Here is the target, a protein from the 4-hydroxybenzoyl-CoA thioesterase family, from Pseudonocardiaceae: MGYYEYKHTVETGETTLVGNVHFVAYLRWQGRCKENFLKEQAPALVADGLRLHTVKAECEYFSEILAADELSVRMRLEELTRTQLQFTFDYVRFRAGSEKLAARGRQRVACVVGAEPKVSEVPGGLRDALLPYAESPC
And here is the 89-residue minibinder we start from: DQRGRVTLDVFPVDDPDVERVLLVENDLDRPTGRLLVTLIVVVKGKEGATVLKYEAEKAPDEKGAAFRPQPVAPAERRFLLDALADALN

Here is the predicted structure of the unmutated complex.
Amino acid sequence: MGYYEYKHTVETGETTLVGNVHFVAYLRWQGRCKENFLKEQAPALVADGLRLHTVKAECEYFSEILAADELSVRMRLEELTRTQLQFTFDYVRFRAGSEKLAARGRQRVACVVGAEPKVSEVPGGLRDALLPYAESPC
Amino acid sequence: DQRGRVTLDVFPVDDPDVERVLLVENDLDRPTGRLLVTLIVVVKGKEGATVLKYEAEKAPDEKGAAFRPQPVAPAERRFLLDALADALN
């Protein structure tokens, strides 16, 4: 089962005074992963005005992530409907040669096109680009 | 270790002066089982966006919440605006 990876080194600005990561940072990383995927694997759709508007995001935390940790944020497609996509995100943390699944996120998005914007069906090109990362047959 | 769950819901906006209306439910590091519920409203302005923050605590099955305004420091405003732009695209 494949995933799309966003790599990130945790910055001091993403942590609280206690040293753990601010919860919004987890959601930021979801958005970056999603945006990097689109720019890399569906650039023509992005150029034509496709956007993935977040409807809901969530994150479950299992263990702490700290500044300077290396992250592999691993995106998979959990569900695809006529106009929406559901993604999962595994946050794998690497610290001092040790790796751990530190969190798991989910985000539901609607496909939209244009400046208004207008909800659209999931384009076939986007469906095809996401197929290698699907958790189950769609 | 850090345990908990955060959800963020994005609400439709029909006010031209408002950019975002977000509801965040967070039980991270809350041993009582009560949720921290945060309403975030991003308001458009001539010199940049303003972030309004309101917080309440509630039991998971409790209906309604008594929101109280919370201050948003300039550094927190900058961080939230940048992070939410990345998160929500």

Let's look at the site first. On the target, a helix presents Phe23, Val24, Leu27, Arg28 and Arg32, so it mixes greasy and positively charged side chains. Beside it runs a strand from Leu52 to Tyr61, and Lys100 sits nearby. The binder lays its first strand, residues 4 to 10, along that target strand with backbone hydrogen bonds, and sets its C-terminal helix against the target's helix. All of this is computed: the structures are models, and each effect comes from comparing predicted interfaces, with nothing measured in a lab.

Round one makes a single edit, Asp9Glu. Asp9 is on the binder's first strand, where it rests against the target's Lys56. Asp9Glu may render the binder less potent at binding the target than the parent sequence, so the parent stays. The longer Glu9 still touches Lys56 and now forms a salt bridge with it. That looks like a gain, so the contacts don't explain the predicted loss.

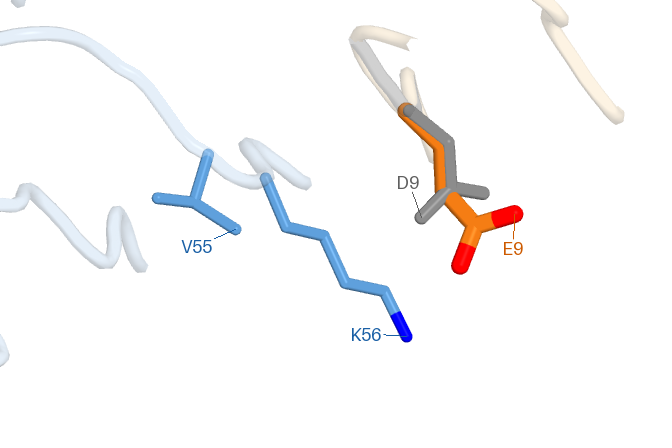
Binder edit Asp9Glu beside target residues Val55 and Lys56, with the old side chain in gray, the new one in orange and the target in blue. The close-ups each come from a single predicted structure, whose polar contacts are dashed; the description keeps to bonds found in a majority of the models.

Round two returns to the same place with Asp9Gln, again starting from Asp9 against the target's Lys56. Swap in Gln9 and the binder is predicted to end up a weaker binder, so the parent sequence is unchanged. Gln9 merely brushes the target's Val55. Losing a negative charge beside a lysine may contribute, although round one shows that keeping the charge is not enough by itself.

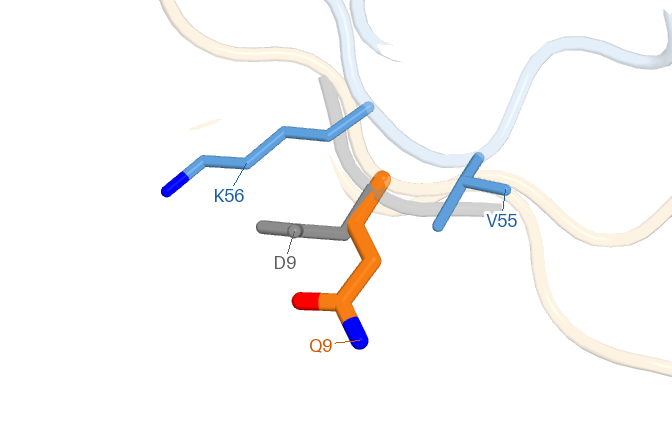
Binder edit Asp9Gln, drawn with target residues Val55 and Lys56.

Round three combines Asp9Glu/Asn26Asp/Lys44Arg. Asp9 sits on Lys56 as before, Asn26 on the second strand grazes the target's Phe23, and Lys44 on the third strand has no lasting contact. The triple edit is likely a poorer binder than the parent sequence, and it is set aside. Glu9 touches Lys56, this time without a salt bridge, while Asp26 and Arg44 hold nothing on the target. The three edits bring no new contact to offset any cost, and we can't say which one matters most.

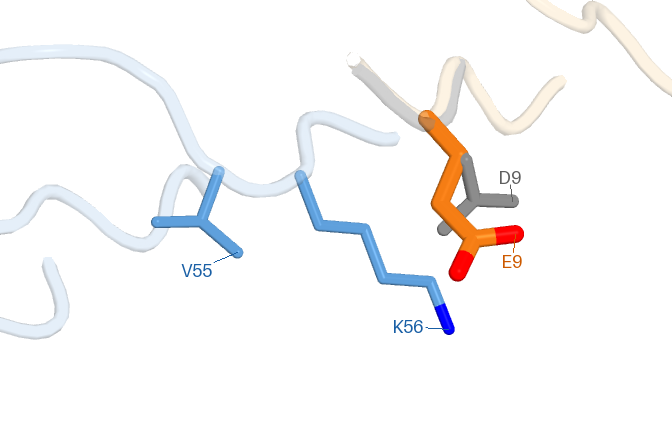
The Asp9Glu edit from the triple change, with target residues Val55 and Lys56.

Round four keeps Asp9 and tries Asn26Asp/Leu52Glu/Glu62Gln. Asn26 only grazes the target's Phe23, and binder residues 52 and 62 lie away from the target. This combination may render the binder more potent at binding the target, so it becomes the new parent sequence. Asp26 now packs against the target's Tyr61 and hydrogen-bonds to it, which suits a polar side chain meeting a tyrosine hydroxyl. That may help, but the same edit sat in round three's weaker set, so its partners or the setting could matter as much.

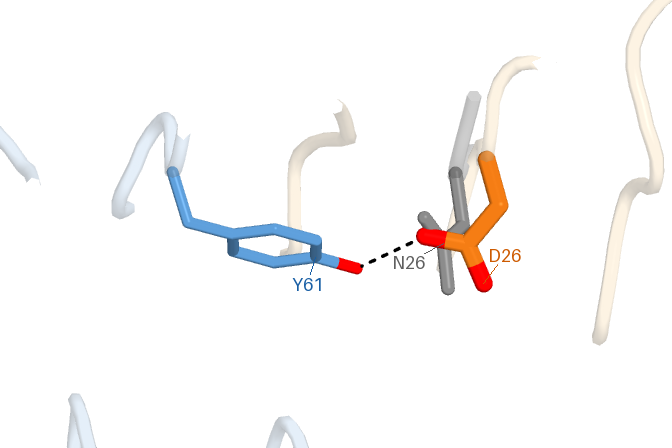
Binder edit Asn26Asp near target residue Tyr61, with the old binder laid onto the new pose.

Round five, on that new parent, is Arg3Tyr/Arg5Lys/Ala87Val. Arg3 lies on the target's Phe62, Arg5 forms salt bridges with the target's Glu58 and Glu60, and Ala87 on the C-terminal helix nestles against Leu27. Swap in all three and the binder is predicted to end up a much weaker binder, so the parent holds. Tyr3 reaches Tyr61 and Phe62, Lys5 keeps only the Glu58 salt bridge, and Val87 touches Leu27 and Arg28. Elsewhere, Asp26 loses its hydrogen bond to Tyr61. The weaker charge pairing at position 5 may be part of the cost, but the edits can't be separated.

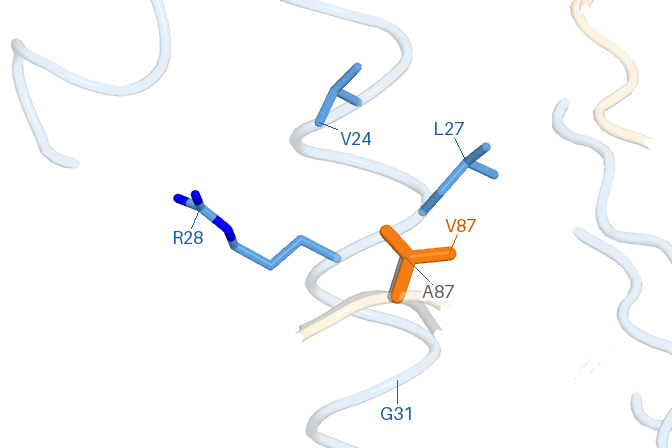
Binder edit Ala87Val against target residues Val24, Leu27, Arg28 and Gly31.

Round six brings back a familiar edit in new company: Asp9Glu/Gly45Thr/Ala73Pro. In this parent, Asp9 only skims the target's Val55, and residues 45 and 73 are clear of the target. The trio is likely a better binder than the parent sequence, and it is carried forward. Glu9 packs on Lys56 and pairs with its charge, while Thr45 and Pro73 still touch nothing. The new salt bridge is a reasonable contributor, but Glu9 alone did not help in the starting design, so the credit stays with the set.

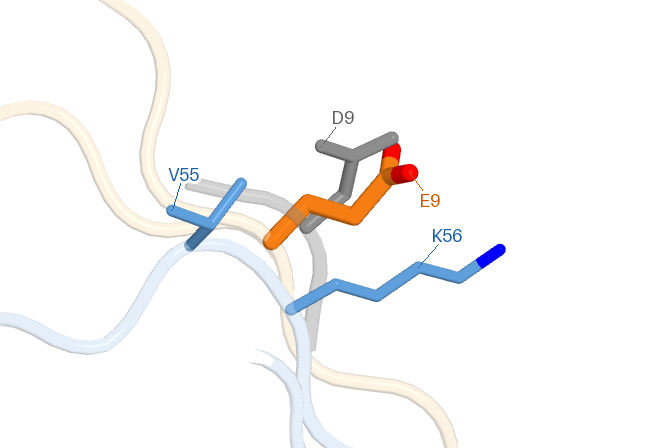
Binder edit Asp9Glu in the updated design, shown with target residues Val55 and Lys56.

Round seven is a single edit, Leu80Gln. Leu80 is on the C-terminal helix and packs against the target's Val24. Leu80Gln may render the binder far less potent at binding the target, and the parent sequence stays. Gln80 finds no lasting contact, and Val6 on the first strand lets go of the target's Leu27 and Cys59. A polar amide is probably a poor replacement for a greasy side chain that faces a valine.

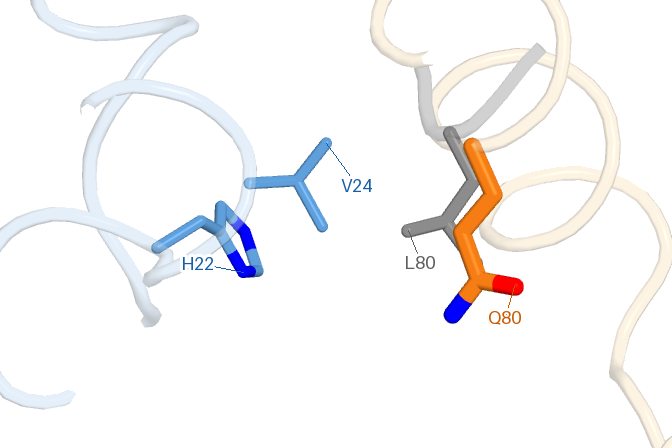
Binder edit Leu80Gln near target residues His22 and Val24.

Round eight is Thr7Ile/Phe79Leu/Ala87Ser. Thr7 rests on the target's Glu58, Phe79 covers Glu14, His22 and Val24, and Ala87 meets Leu27. Swap in these three and the binder is predicted to end up a far weaker binder, so nothing carries over. Ile7 moves to Lys56, Leu79 loses Val24, and Ser87 gives up Leu27, keeping only a hydrogen bond from its backbone to the target's Thr54. Less greasy contact along the helix may be the cause, with the share of each edit unknown.

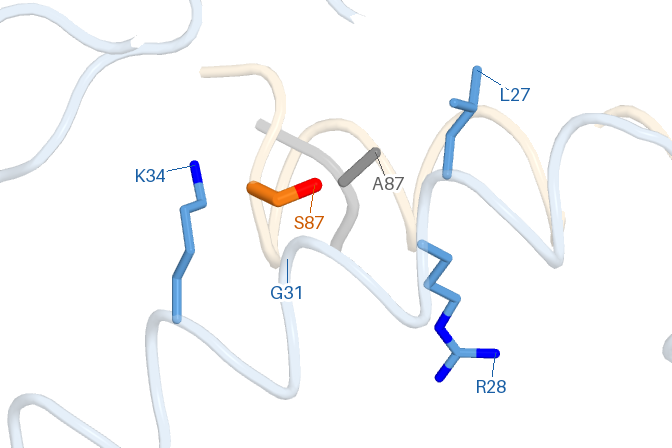
Binder edit Ala87Ser with target residues Leu27, Arg28, Gly31 and Lys34.

Round nine is one edit, Ala83Glu. Ala83 is a small residue on the helix, tucked against the target's Val24 and Arg28. Ala83Glu in the binder is likely a much poorer binder than the parent sequence, which remains in place. Glu83 does form a salt bridge with Arg28, but the whole pose shifts, Val24 is lost from this position, and Asp1 drops its salt bridge with Lys100. A long charged side chain is probably too big for a spot that holds an alanine.

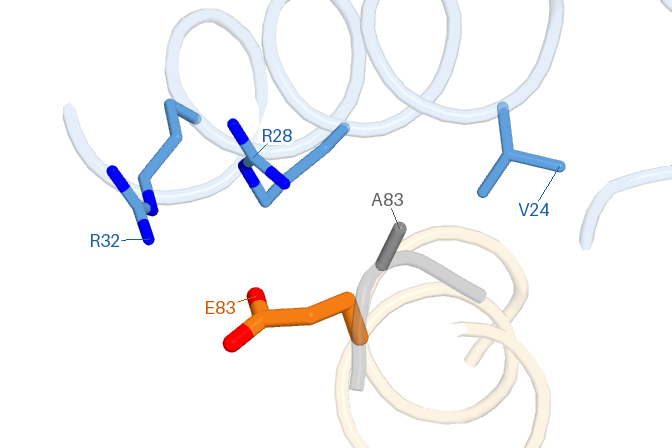
Binder edit Ala83Glu beside target residues Val24, Arg28 and Arg32.

Round ten is Leu8Trp/Leu88His/Asn89Tyr. Leu8 on the first strand packs on the target's Leu27, Leu88 packs on Thr54, and Asn89 hydrogen-bonds to Arg51. The set may render the binder far less potent at binding the target, so the parent stays. Locally the contacts grow: Trp8 adds Thr54 and Ala57, His88 adds His53, and Tyr89 spreads over Glu35, Leu38, Lys39 and Arg51. But the binder's Asp1 loses Lys100 and Glu9 loses Lys56. The added bulk may unsettle the charged contacts elsewhere.

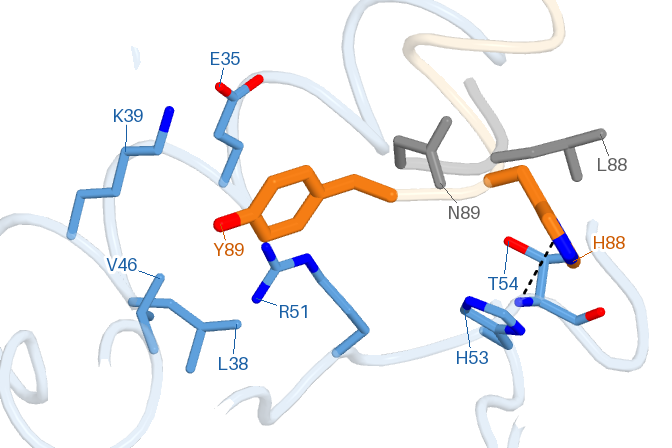
Binder edits Asn89Tyr and Leu88His among target residues Glu35, Leu38, Lys39, Val46, Arg51, His53 and Thr54.

Round eleven is Arg3Ala/Glu9Asn/Ala83Val. Arg3 lies on the target's Phe62, Glu9 pairs with Lys56, and Ala83 sits on Val24 and Arg28. Swap these in and the binder is predicted to end up a far weaker binder, and the parent is kept. Ala3 and Asn9 hardly contact the target, while Val83 holds both of its old neighbors. Losing the long side chain at 3 and the charge at 9 probably hurts, though Val83 can't be cleared of blame.

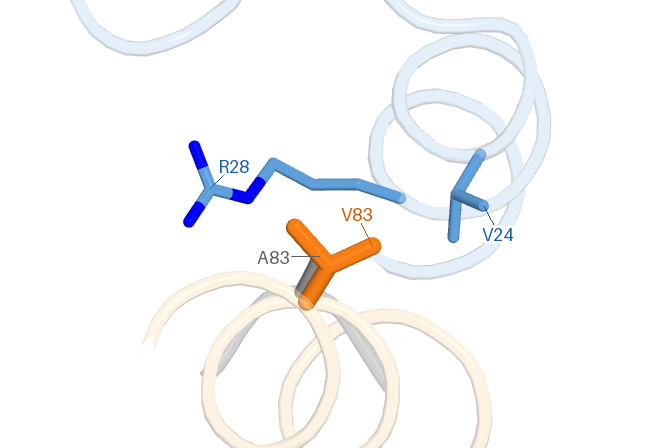
Binder edit Ala83Val with target residues Val24 and Arg28.

Round twelve is Asp1Lys/Leu80Ala/Asp82Tyr. Asp1 hydrogen-bonds to the target's Ser63 and forms a salt bridge with Lys100, Leu80 packs on Val24, and Asp82 skims Arg28. This set is likely a much poorer binder than the parent sequence, so we stay where we are. The pose shifts, and none of the three new residues keeps a lasting contact. Putting a positive charge near Lys100 and trimming a greasy side chain are both plausible costs.

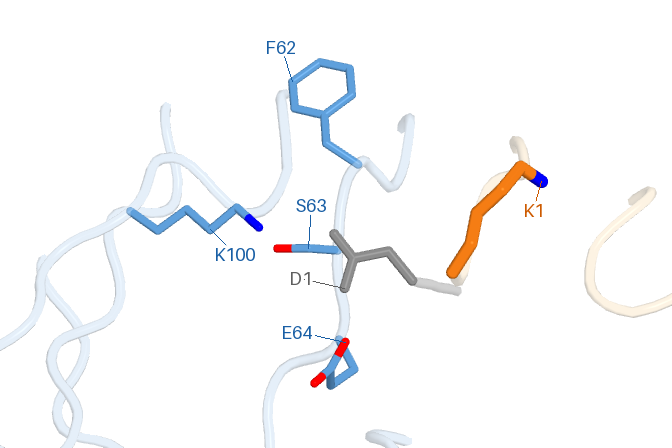
Binder edit Asp1Lys near target residues Phe62, Ser63, Glu64 and Lys100.

Round thirteen is Gly4His/Leu8Phe/Glu25Ile. Gly4 and Leu8 both share backbone hydrogen bonds with the target's strand, Leu8 also packs on Leu27, and Glu25 packs on Phe23 and Tyr61 and hydrogen-bonds to Tyr61. The triple edit may render the binder far less potent at binding the target, and the parent holds. His4 and Phe8 keep those backbone bonds and touch more of the target, but Ile25 touches nothing. An isoleucine can't replace the polar bond to Tyr61, which may be part of the loss.

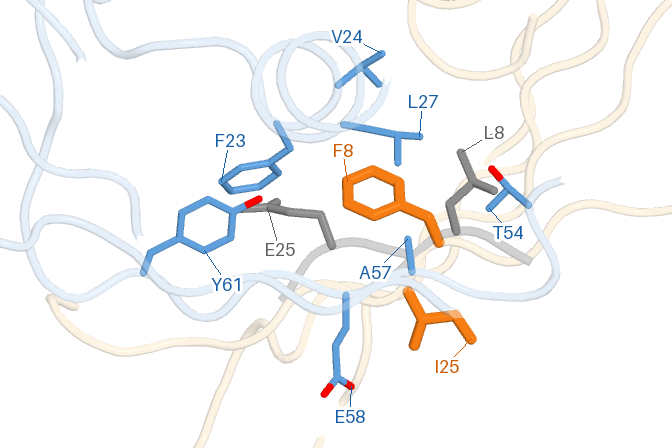
Binder edits Leu8Phe and Glu25Ile with target residues Phe23, Val24, Leu27, Thr54, Ala57, Glu58 and Tyr61.

Round fourteen is Asp26Lys/Ile40Lys/Asp86Glu. Asp26 skims the target's Tyr61, Ile40 packs on Phe23, and Asp86 forms salt bridges with Arg28 and Arg32. Swap in all three and the binder is predicted to end up a far weaker binder, so the parent is unchanged. The pose shifts, Lys26 just grazes His53, and Lys40 and Glu86 make no lasting contact. A charged lysine is likely a poor match for Phe23, but the three effects are tangled together.

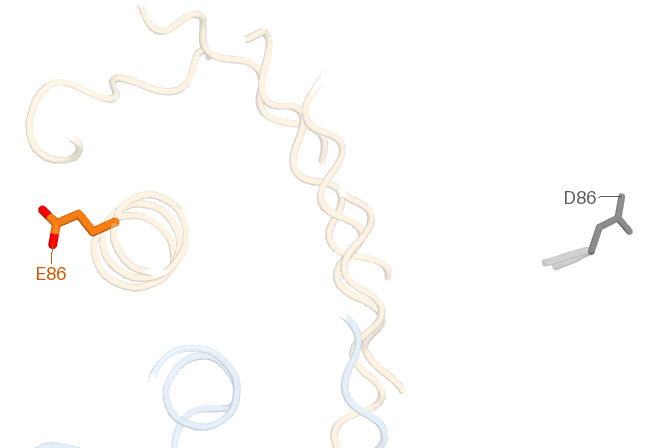
Binder edit Asp86Glu, with the old binder laid onto the new pose and no target residue close enough to be drawn.

Round fifteen is Leu8Asn/Phe79Gly/Asp86Glu. Leu8 packs on the target's Leu27, Phe79 covers Glu14, His22 and Val24, and Asp86 pairs with Arg28 and Arg32. The set is likely a far poorer binder than the parent sequence, which stays. Here the model can't place the binder with confidence, so there are no new contacts to read. Removing two greasy side chains at once is a likely cause.

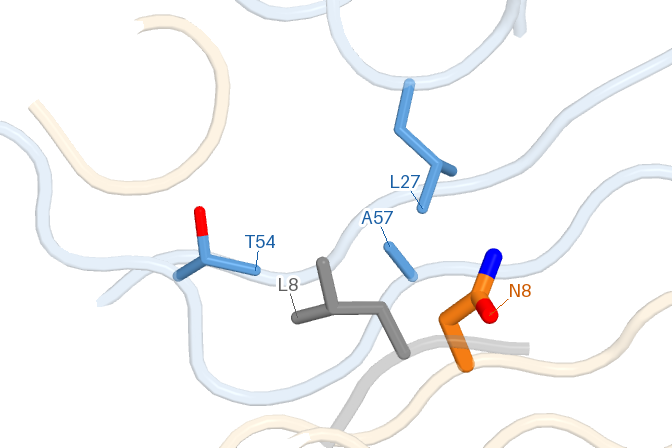
Binder edit Leu8Asn by target residues Leu27, Thr54 and Ala57.

Round sixteen is a single edit, Glu47Ala. Glu47 is in a loop and touches nothing on the target. Glu47Ala may render the binder more potent at binding the target, so it joins the design. Ala47 makes no contact either. Val24 and Asp26 of the binder now pack on the target's Phe23, yet Glu9 loses its salt bridge with Lys56, so the contacts don't really explain the gain.

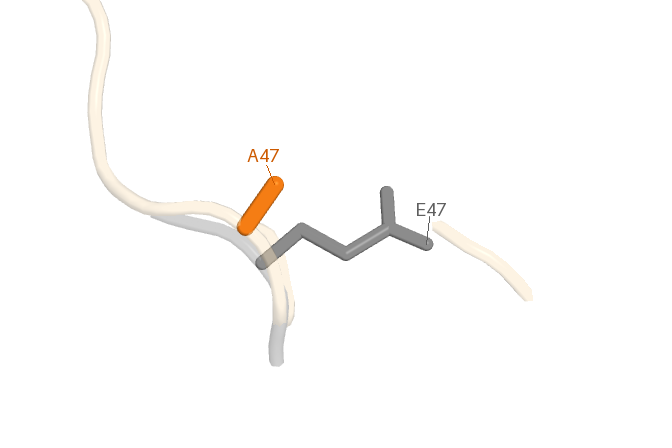
Binder edit Glu47Ala, with no target residue close enough to be drawn.

That last parent sequence is the best design overall, and it is predicted to be a far stronger binder than the start. It carries Asp9Glu, Asn26Asp, Gly45Thr, Glu47Ala, Leu52Glu, Glu62Gln and Ala73Pro: DQRGRVTLEVFPVDDPDVERVLLVEDDLDRPTGRLLVTLIVVVKTKAGATVEKYEAEKAPDQKGAAFRPQPVPPAERRFLLDALADALN

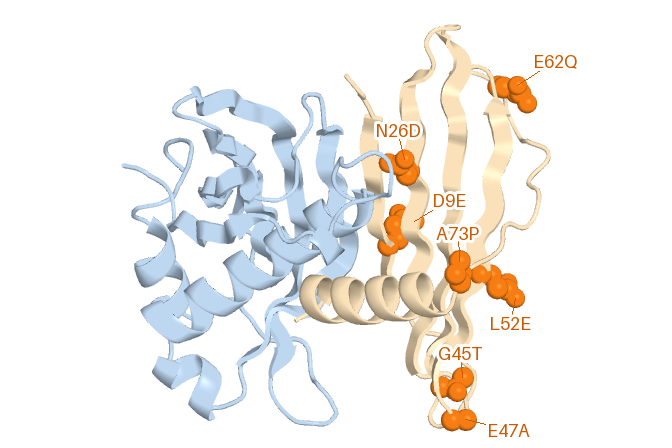
The whole final complex, with the target in pale blue, the binder in pale orange and the side chains that differ from the start as orange spheres.

So what does this target want from a binder, going by the predictions? Along the first strand, they favor keeping the backbone pairing and a leucine at 8; Trp, Phe and Asn there all appear in losing sets, though never alone. On the C-terminal helix, the clearest need is a greasy Leu80 facing the target's Val24, since Gln fails there alone. Phe79 also looks worth keeping over Leu or Gly, with less certainty. Position 83 favors a small alanine: Glu fails alone, even with a new salt bridge, while Val is only tested in company. Ala87 is a similar but softer case.

Charge should match its surroundings. Asp86 faces the target's Arg28 and Arg32, and Glu in its place appears only in losing sets. Asp1 suits the area near Lys100 better than Lys seems to. Glu9 can pair with Lys56, but its value depends on the rest of the design. Near Phe23 and Tyr61, the predictions favor Ile40 for greasy contact and an acidic residue at 26, both with some doubt. Above all, avoid polar or bulky swaps where the helix packs closely, and don't assume that one more contact means a better binder.